# Substitutions in an antibody against an SLH domain-containing protein

The target, an SLH domain-containing protein from Gammaproteobacteria: MGGKCDVPQYYDIDFPRFDETAQQIAHATGCGIIGDTSLIGAIKPHPVKGYLTRREAVFMAIQGTSLKVTKQEPDTVTVE

The starting antibody Fv, with its heavy and light variable domains: VH: QVQLQQPGAELVKPGASVKLSCKASGYTFNSYAIHWVKQRPGRGLEWIGRISTLKDKTAYNEKFKSKATLTVDKPSSTAYMALSSLTSADSAVYYCARNPLVFGRQRFYWGQGTTLTVSS VL: QAVVTQESALTTSPGETVTLTCRSSTGAVTYGYYANWVQEKPDHLFTGLIGGFGYRLPGVPARFSGSLIGDKAALTITGGQTEDEAIYFCALRYNGVLVFGGGTKLTVL

Folding the sequences together gives this model.
């Protein structure tokens, strides 16, 4: 809480892959999304739309998928 | 500063096995993947596989699944690639390369490579 | 199986801009292919340049940039220098597998 993953911005992302979506969420923000791209990168994410913190955007991206947030820090979110 | 240290050369006999090492140093870190790459003269680069320290997961190029085994010793920050049943086709330079497990920040740092010679 | 294709050789002059390309046999390259660019200099000296498209690795000169141009990944060297003479490989990611291109030999005259 109070880290770089908790800064809000507007999102309108509808990519077919989690790796592209996660890159778009985290690009140039200082918020790191941690995960093994070779295992989870091709998973189709939920679209990410709205005024969201980067952390909230990650939770939206994994809705309806097998992905889970397994660790949270002020500047990172780990997805498995 | 980040370094990946590999032995410069290995000389082995056909039919033997070898275990190549790749020692990471110069930082304190949580998670990364170590990739292994084969280079033969005039034949470009071939990706062998990688091992992730996040879940100790491996992924291999299908061509190398029966040839290579990747392991990691986390306390020493050392990755290993074992190559079995060596032939002259295995003579090559083998690189390790580190990539942090962070989306949007692919940062391959390369080792100097180990020249493996399988004597005929 | 995917094939990654690069120009075999290019020639440039000091101060000029040159662009190297990287094409996938599977179709148009997207950001999800995580195009990586690496430089090889004599005696197997490999230096990572670009990770995941436009991310320049620490210590890499600003004249190197990575991008998506049309359906290909591209490495642009703006104002090339004689020390940039090297072989440049791209690597594309396909669902956890990396595939290297054949490399582009850049000559700087």
């Amino acid at each position: 809480m109070g880290g770089k993953c908790d800064v809000p911005q507007y999102y309108d992302i509808d990519f077919p892959r989690f790796d592209e979506t996660a890159q778009q969420i985290a690009h140039a923000t200082g918020c790191g999304i941690i995960g093994d791209t070779s295992l989870i990168g091709a998973i189709k994410p939920h679209p990410v739309k709205g005024y969201l913190t980067r952390r909230e955007a990650v939770f939206m991206a994994i809705q309806g998928t097998s992905l889970k947030v397994t660790k949270q820090e002020p500047d990172t979110v780990t997805v498995e | 500063q980040v370094q990946l240290q590999q032995p410069g050369a290995e000389l082995v006999k056909p039919g033997a096995s070898v275990k190549l090492s790749c020692k990471a140093s110069g930082y304190t870190f949580n998670s990364y993947a170590i990739h292994w790459v084969k280079q033969r003269p005039g034949r470009g680069l071939e990706w062998i596989g990688r091992i992730s320290t996040l879940k100790d997961k491996t992924a291999y190029n299908e061509k190398f699944k029966s040839k290579a085994t990747l392991t990691v010793d986390k306390p020493s920050s050392t990755a290993y690639m074992a190559l079995s049943s060596l032939t002259s086709a295995d003579s090559a330079v083998y690189y390790c390369a580190r990539n942090p497990l962070v989306f949007g920040r692919q940062r391959f740092y390369w080792g100097q490579g180990t020249t493996l010679t399988v004597s005929s | 199986q995917a094939v990654v294709t690069q120009e075999s050789a290019l020639t440039t002059s000091p101060g000029e801009t040159v662009t190297l390309t990287c094409r996938s046999s599977t179709g148009a390259v997207t950001y999800g292919y995580y195009a990586n660019w690496v430089q090889e200099k004599p005696d197997h000296l490999f230096t990572g340049l670009i990770g995941g498209f436009g991310y320049r690795l620490p210590g890499v000169p600003a004249r190197f940039s990575g991008s998506l141009i049309g359906d290909k990944a591209a490495l642009t060297i703006t104002g090339g220098q004689t020390e940039d003479e090297a072989i440049y490989f791209c690597a594309l990611r396909y669902n956890g597998v990396l595939v290297f291109g054949g490399g582009t030999k850049l000559t700087v005259l």

The site considered here includes target helix residues F18, D19, E20, A22, Q23 and T37 to I40, strand residues G32 to I34, T78 and E80, and neighbouring loops. Antibody residues are marked heavy or light and numbered sequentially along each chain.

Every structure and outcome here is computed, and none comes from an experiment. The starting design, which the prediction cannot place reliably on the target, is the first running best.

## Trial 1

Does heavy L101I improve or worsen binding? Neither; it is predicted to be about neutral.

Isoleucine rearranges the branching of a hydrophobic side chain in CDR-H3. Neither version has a reliable pose, so there are no contacts to compare, and the starting design stays.

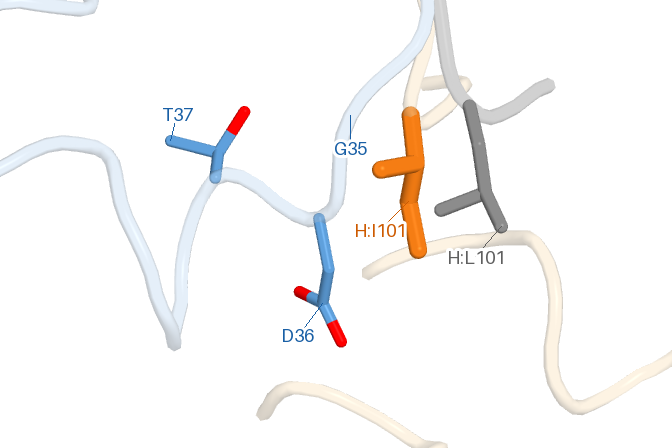
Heavy L101I near target G35, D36 and T37, with the old side chain gray, the new one orange and target residues blue. In every panel, a dashed line is a polar contact in that particular model; some don't hold up in repeat predictions, and the text doesn't count them.

## Trial 2

What verdict describes the predicted effect of heavy Q106E + light Y33A? Improvement.

The pair adds a negative charge to CDR-H3 and removes an aromatic ring from CDR-L1. The antibody now has a defined pose, but neither new residue touches the target consistently, so their contacts do not explain the gain. Both enter the running best.

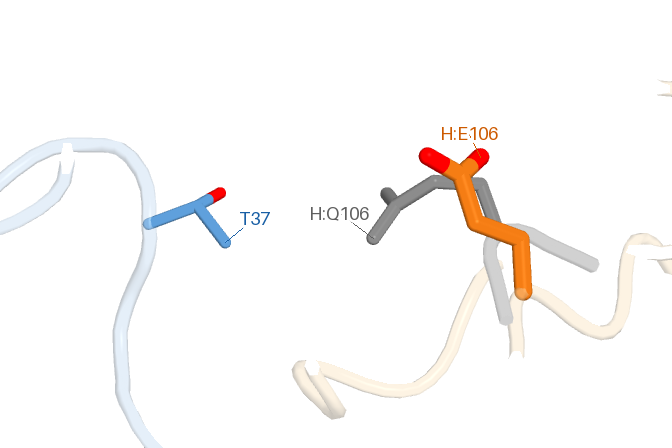
Heavy Q106E near target T37.

## Trial 3

Does heavy S52Y + heavy F103T loosen the antibody's hold? Yes, the predicted hold is much weaker.

Heavy S52 in CDR-H2 hydrogen-bonds to target D36. Heavy F103 in CDR-H3 lies against target F18, D19, A22, I33, I34, G35, T37 and I40, and forms a backbone hydrogen bond with I33. The variant has no dependable pose. Threonine may be too small for this largely hydrophobic pocket, or tyrosine too bulky beside D36.

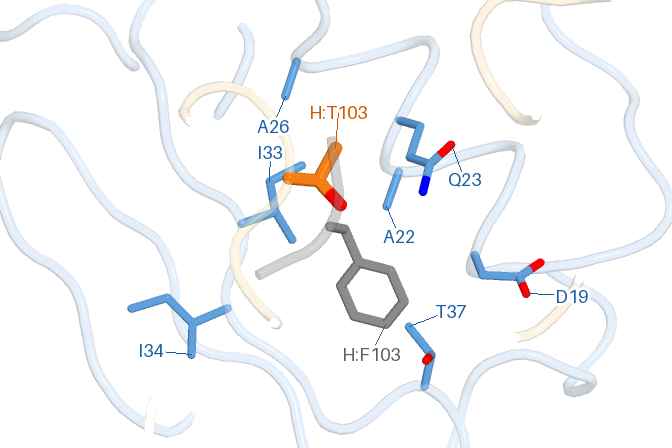
Heavy F103T among target D19, A22, I33, I34 and T37.

## Trial 4

Would heavy F103K outcompete the running best? No, it is predicted to lose by a wide margin.

This substitution alone is enough to unsettle the pose. Lysine replaces a flat, nonpolar ring with a flexible, charged chain, probably a poor match for target F18, I33 and I40.

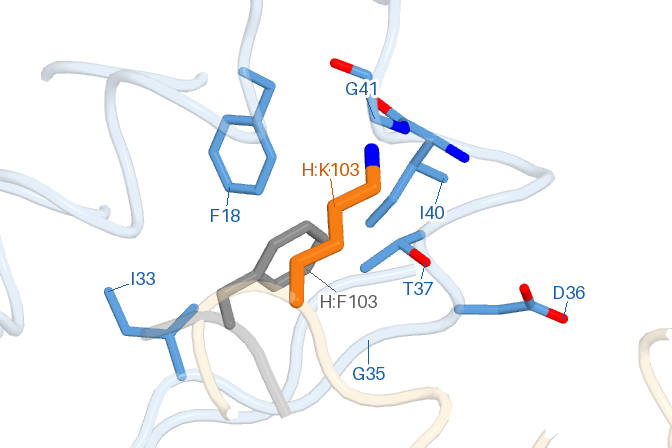
Heavy F103K laid onto the earlier design's pose, near target F18, I33, T37 and I40.

## Trial 5

Is binding better or worse with heavy G104R + light Y34H? It is predicted to be far worse.

Heavy G104 only grazes target Q23. Light Y34 in CDR-L1 rests against target D19 and Q23 and hydrogen-bonds to the D19 backbone. No reliable pose remains. Arginine may crowd the space next to heavy F103, but the pair cannot establish which substitution is responsible.

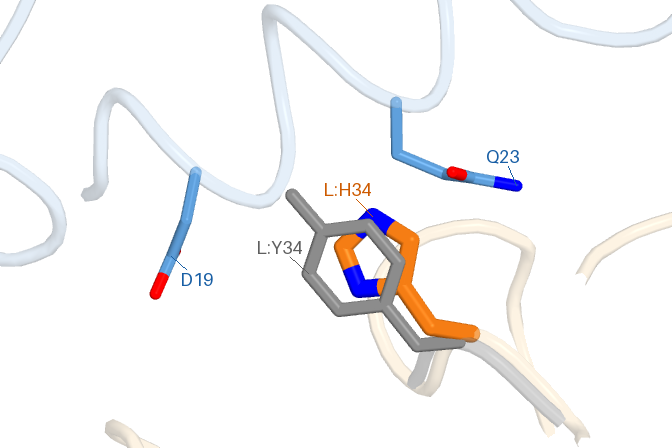
Light Y34H laid onto the earlier design's pose, near target D19 and Q23.

## Trial 6

What is expected of binding with heavy L54G + heavy V102L? Decline.

Heavy L54 has no consistent target contact, while heavy V102 sits against target G32. The variant's placement is uncertain. Glycine could make CDR-H2 more flexible, and the longer leucine could fit less well against the target strand.

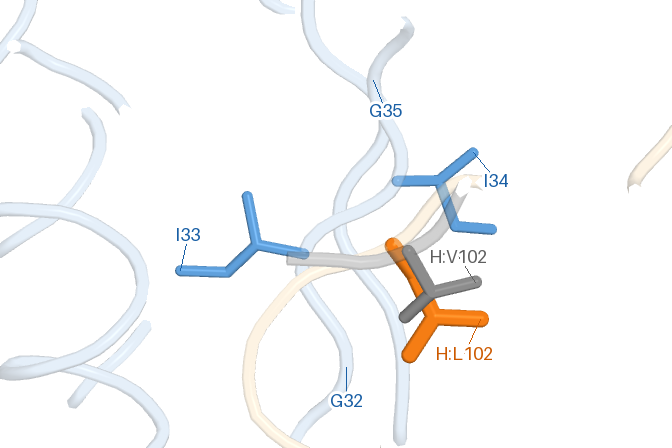
Heavy V102L beside target G32 to G35.

## Trial 7

Does light L57V weaken the hold on the target? No, the modelled hold becomes much firmer.

Neither leucine nor valine at this CDR-L2 position makes a steady target contact. Elsewhere, heavy L54 now packs against target G35. The effect is presumably indirect, perhaps through loop positioning, and the contacts do not account for its size. Light V57 is carried forward.

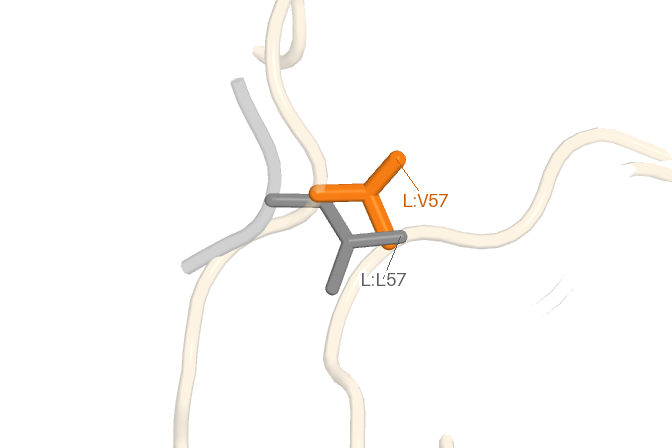
Light L57V, with the old binder laid onto the new pose and no target residue close enough to draw.

## Trial 8

Would heavy S31N + light F53Q beat the running best? Yes, the prediction suggests it would.

In CDR-H1, asparagine packs against target I34, which serine only brushes. In CDR-L2, glutamine keeps phenylalanine's contact with target Q23 and may suit that polar neighbour better. Heavy K55 also gains packing with target E80, and light Y31 a hydrogen bond to target Q23. Both substitutions are kept, though their contributions cannot be separated.

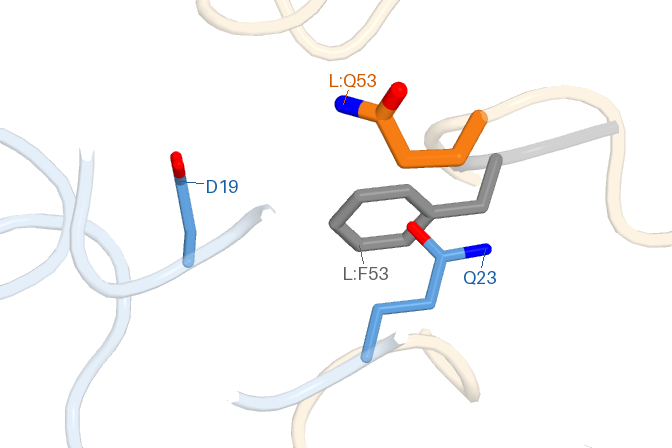
Light F53Q near target D19 and Q23.

## Trial 9

Does heavy S52T + heavy F103W help or hurt binding? It hurts greatly, according to the prediction.

Heavy S52 now just skims target D36, and heavy F103 still occupies its pocket. Both replacements look conservative, yet the pose becomes unreliable. Tryptophan may be too large for a space that fits phenylalanine, although threonine's added methyl group could also interfere.

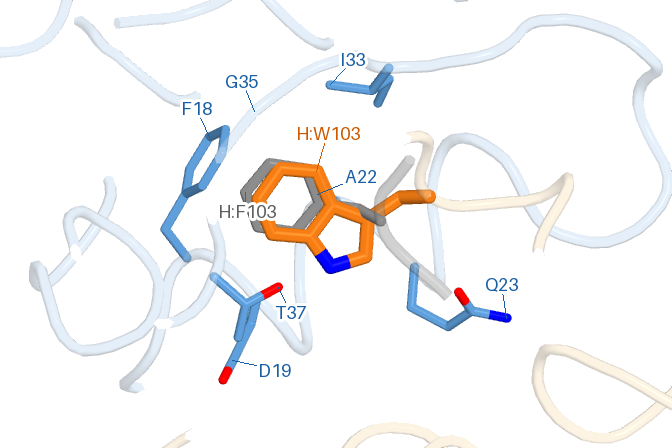
Heavy F103W among target F18, D19, A22, I33 and T37.

## Trial 10

Which word sums up the computed effect of heavy R50L + light R93D? Decline, and a steep one.

Heavy R50 in CDR-H2 forms a salt bridge with target D36, and light R93 in CDR-L3 hydrogen-bonds to target T37. The variant cannot be placed with confidence. Leucine cannot pair with a charge, and aspartate adds negative charge facing an acidic region, so electrostatics is a likely cause.

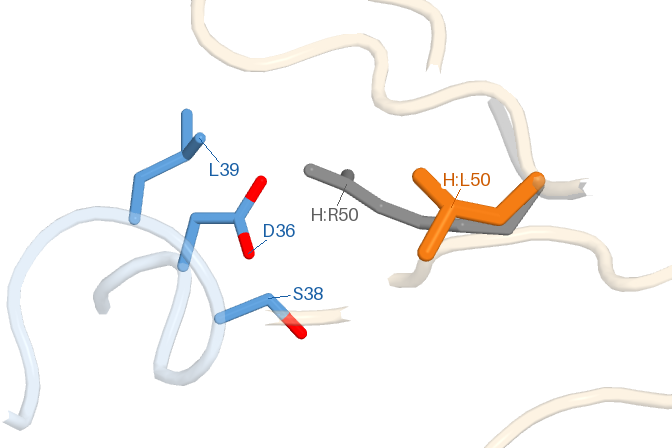
Heavy R50L laid onto the earlier design's pose, near target D36, S38 and L39.

## Trial 11

Is the grip reduced by heavy R50Q + light Y31R? Yes, it is predicted to fall sharply.

Glutamine gives up the salt bridge and only brushes target D36 and S38. Light Y31 packs against target D19, E20 and Q23 and hydrogen-bonds to Q23, whereas arginine merely grazes target F15, E20 and Q24. Heavy N31, heavy L54 and light R93 lose contacts too. Adding positive charge near the acidic helix apparently does not make up for these losses.

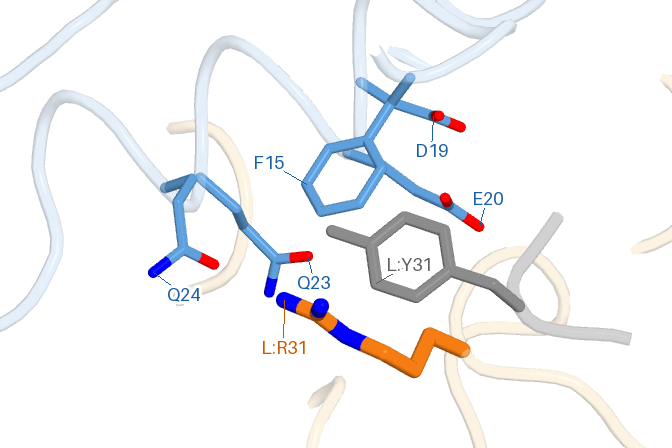
Light Y31R near target F15, D19, E20, Q23 and Q24.

## Trial 12

Could heavy K55Q + light R93W outcompete the running best? No, it is expected to trail far behind.

Heavy K55 in CDR-H2 both packs against target E80 and forms a salt bridge with it. Neutral glutamine keeps only the packing. Tryptophan loses light R93's hydrogen bond to target T37 and finds no steady contact. Removing positive charge may be costly, as may accommodating the large ring.

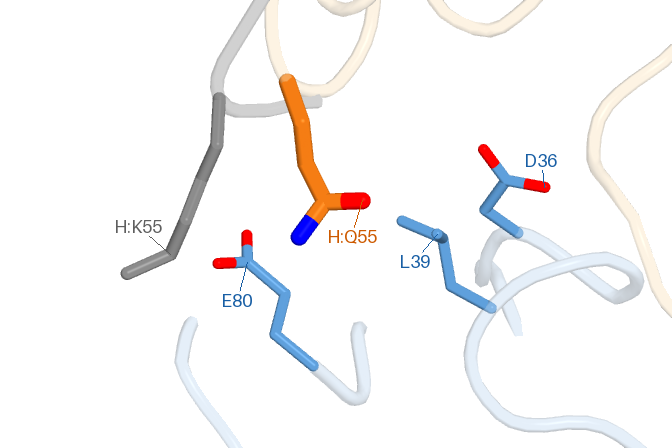
Heavy K55Q near target D36, L39 and E80.

## Trial 13

Does heavy K55T + heavy F103H improve or worsen binding? It worsens predicted binding considerably.

No trustworthy pose survives. Threonine cannot form the salt bridge to target E80, and histidine puts a smaller, more polar ring into the pocket beside target I33. Either could explain the result.

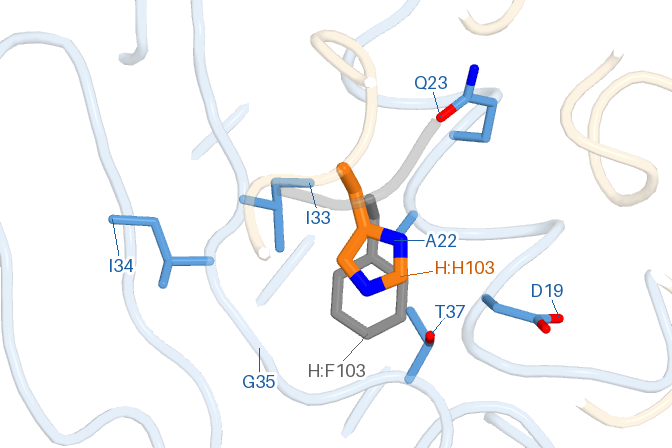
Heavy F103H among target D19, A22, I33, I34 and T37.

## Trial 14

What does the prediction give for heavy L101P + heavy E106Y? Decline, by a large margin.

Heavy L101 packs against target D36 and forms a backbone hydrogen bond with target G35, while heavy E106 scarcely reaches target T37. The variant lacks a settled pose. Proline has no backbone NH and restricts loop shape, so it may disrupt the pairing, though tyrosine's bulk could contribute.

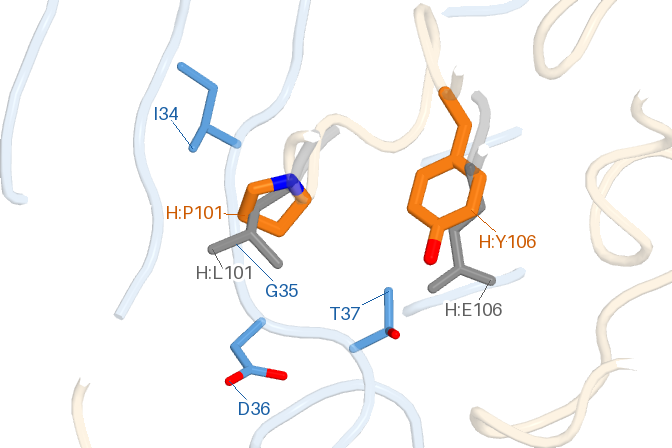
Heavy L101P + heavy E106Y near target I34 to T37.

## Trial 15

Does heavy K55R + light Y34H loosen the hold? No, the predicted hold is firmer.

Arginine keeps the packing and salt bridge with target E80. Histidine, like tyrosine in the running best, hydrogen-bonds to target D19 and packs against D19 and T37. Light R93 loses its hydrogen bond to target T37, so that bond appears dispensable. The contacts offer no clear reason for the gain, and both substitutions are carried forward.

Histidine's acceptance here points toward heavy G104R as the problem in trial 5, although the surrounding design has changed.

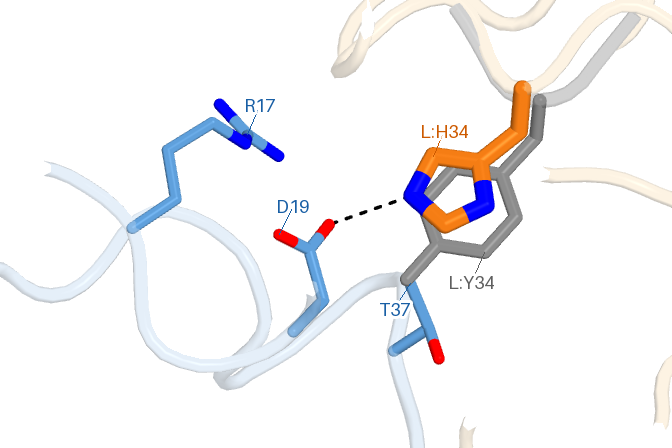
Light Y34H near target R17, D19 and T37.

## Trial 16

Would heavy S52N + heavy R105Y win against the running best? No, it is predicted to lose heavily.

Asparagine turns serine's glancing contact with target D36 into a hydrogen bond, and heavy R50 gains one to target S38. However, tyrosine loses heavy R105's hydrogen bond to the target C31 backbone and makes no steady contact. Heavy F29, L54 and V102 also lose their packing on target I34, G35 and G32, respectively. The new bonds seem not to repay the lost fit along the strand.

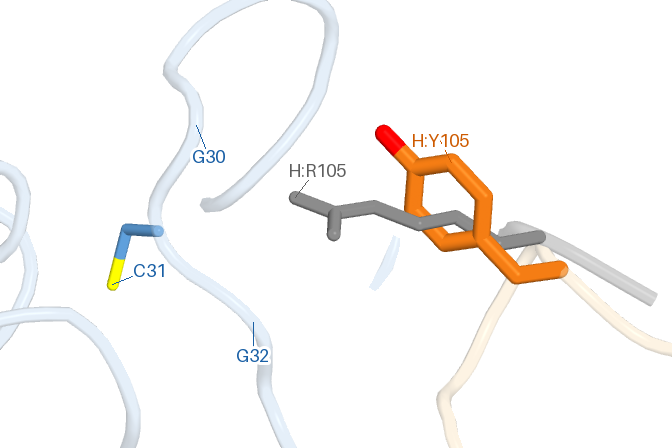
Heavy R105Y near target G30, C31 and G32.

## Trial 17

Does binding gain or suffer with heavy F29P + heavy G104A? It suffers greatly in the prediction.

Heavy F29 in CDR-H1 packs against target I34, a contact proline does not keep. Alanine touches target Q23 more fully than glycine does. Losing the ring may outweigh that gain, or CDR-H3 may need glycine's backbone freedom.

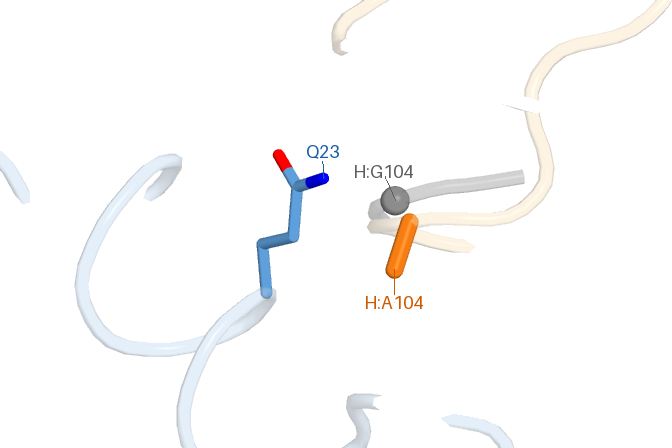
Heavy G104A beside target Q23.

## The best design

The best design overall comes from trial 15: VH: QVQLQQPGAELVKPGASVKLSCKASGYTFNNYAIHWVKQRPGRGLEWIGRISTLRDKTAYNEKFKSKATLTVDKPSSTAYMALSSLTSADSAVYYCARNPLVFGRERFYWGQGTTLTVSS VL: QAVVTQESALTTSPGETVTLTCRSSTGAVTYGAHANWVQEKPDHLFTGLIGGQGYRVPGVPARFSGSLIGDKAALTITGGQTEDEAIYFCALRYNGVLVFGGGTKLTVL

It carries heavy S31N + K55R + Q106E and light Y33A + F53Q + Y34H + L57V. Its interface is modelled with confidence, and its predicted binding is far better than that of the starting design.

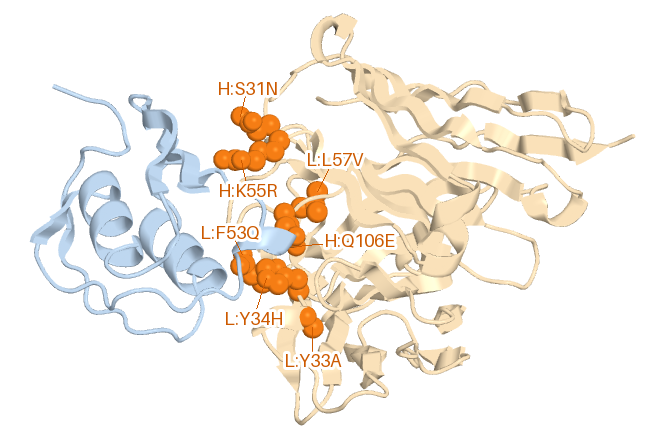
The final complex, with the target pale blue, the binder pale orange and side chains that differ from the start as orange spheres.

## What this target wants from a binder

The predictions favor phenylalanine at heavy 103, in the pocket lined by target F18, A22, I33 and I40. Around it, they favor backbone hydrogen bonds from heavy L101 and F103 to target G35 and I33. Heavy V102 covers target G32, heavy R105 bonds to the target C31 backbone, and heavy F29 and N31 pack against target I34.

They also favor arginine at heavy 50 for target D36 and a long, positive side chain at heavy 55 for target E80. Along the target helix bearing D19, E20 and Q23, they favor side chains that can both pack and hydrogen-bond, as in light Y31, H34 and Q53. Valine at light 57 helps without a steady contact of its own.

The clearest thing to avoid is lysine at heavy 103. Other replacements there also fare poorly in prediction, as do loss of the salt bridges, proline at heavy 29 or 101, and larger residues at heavy 52 or 104. Those warnings are less certain, because each comes from paired substitutions.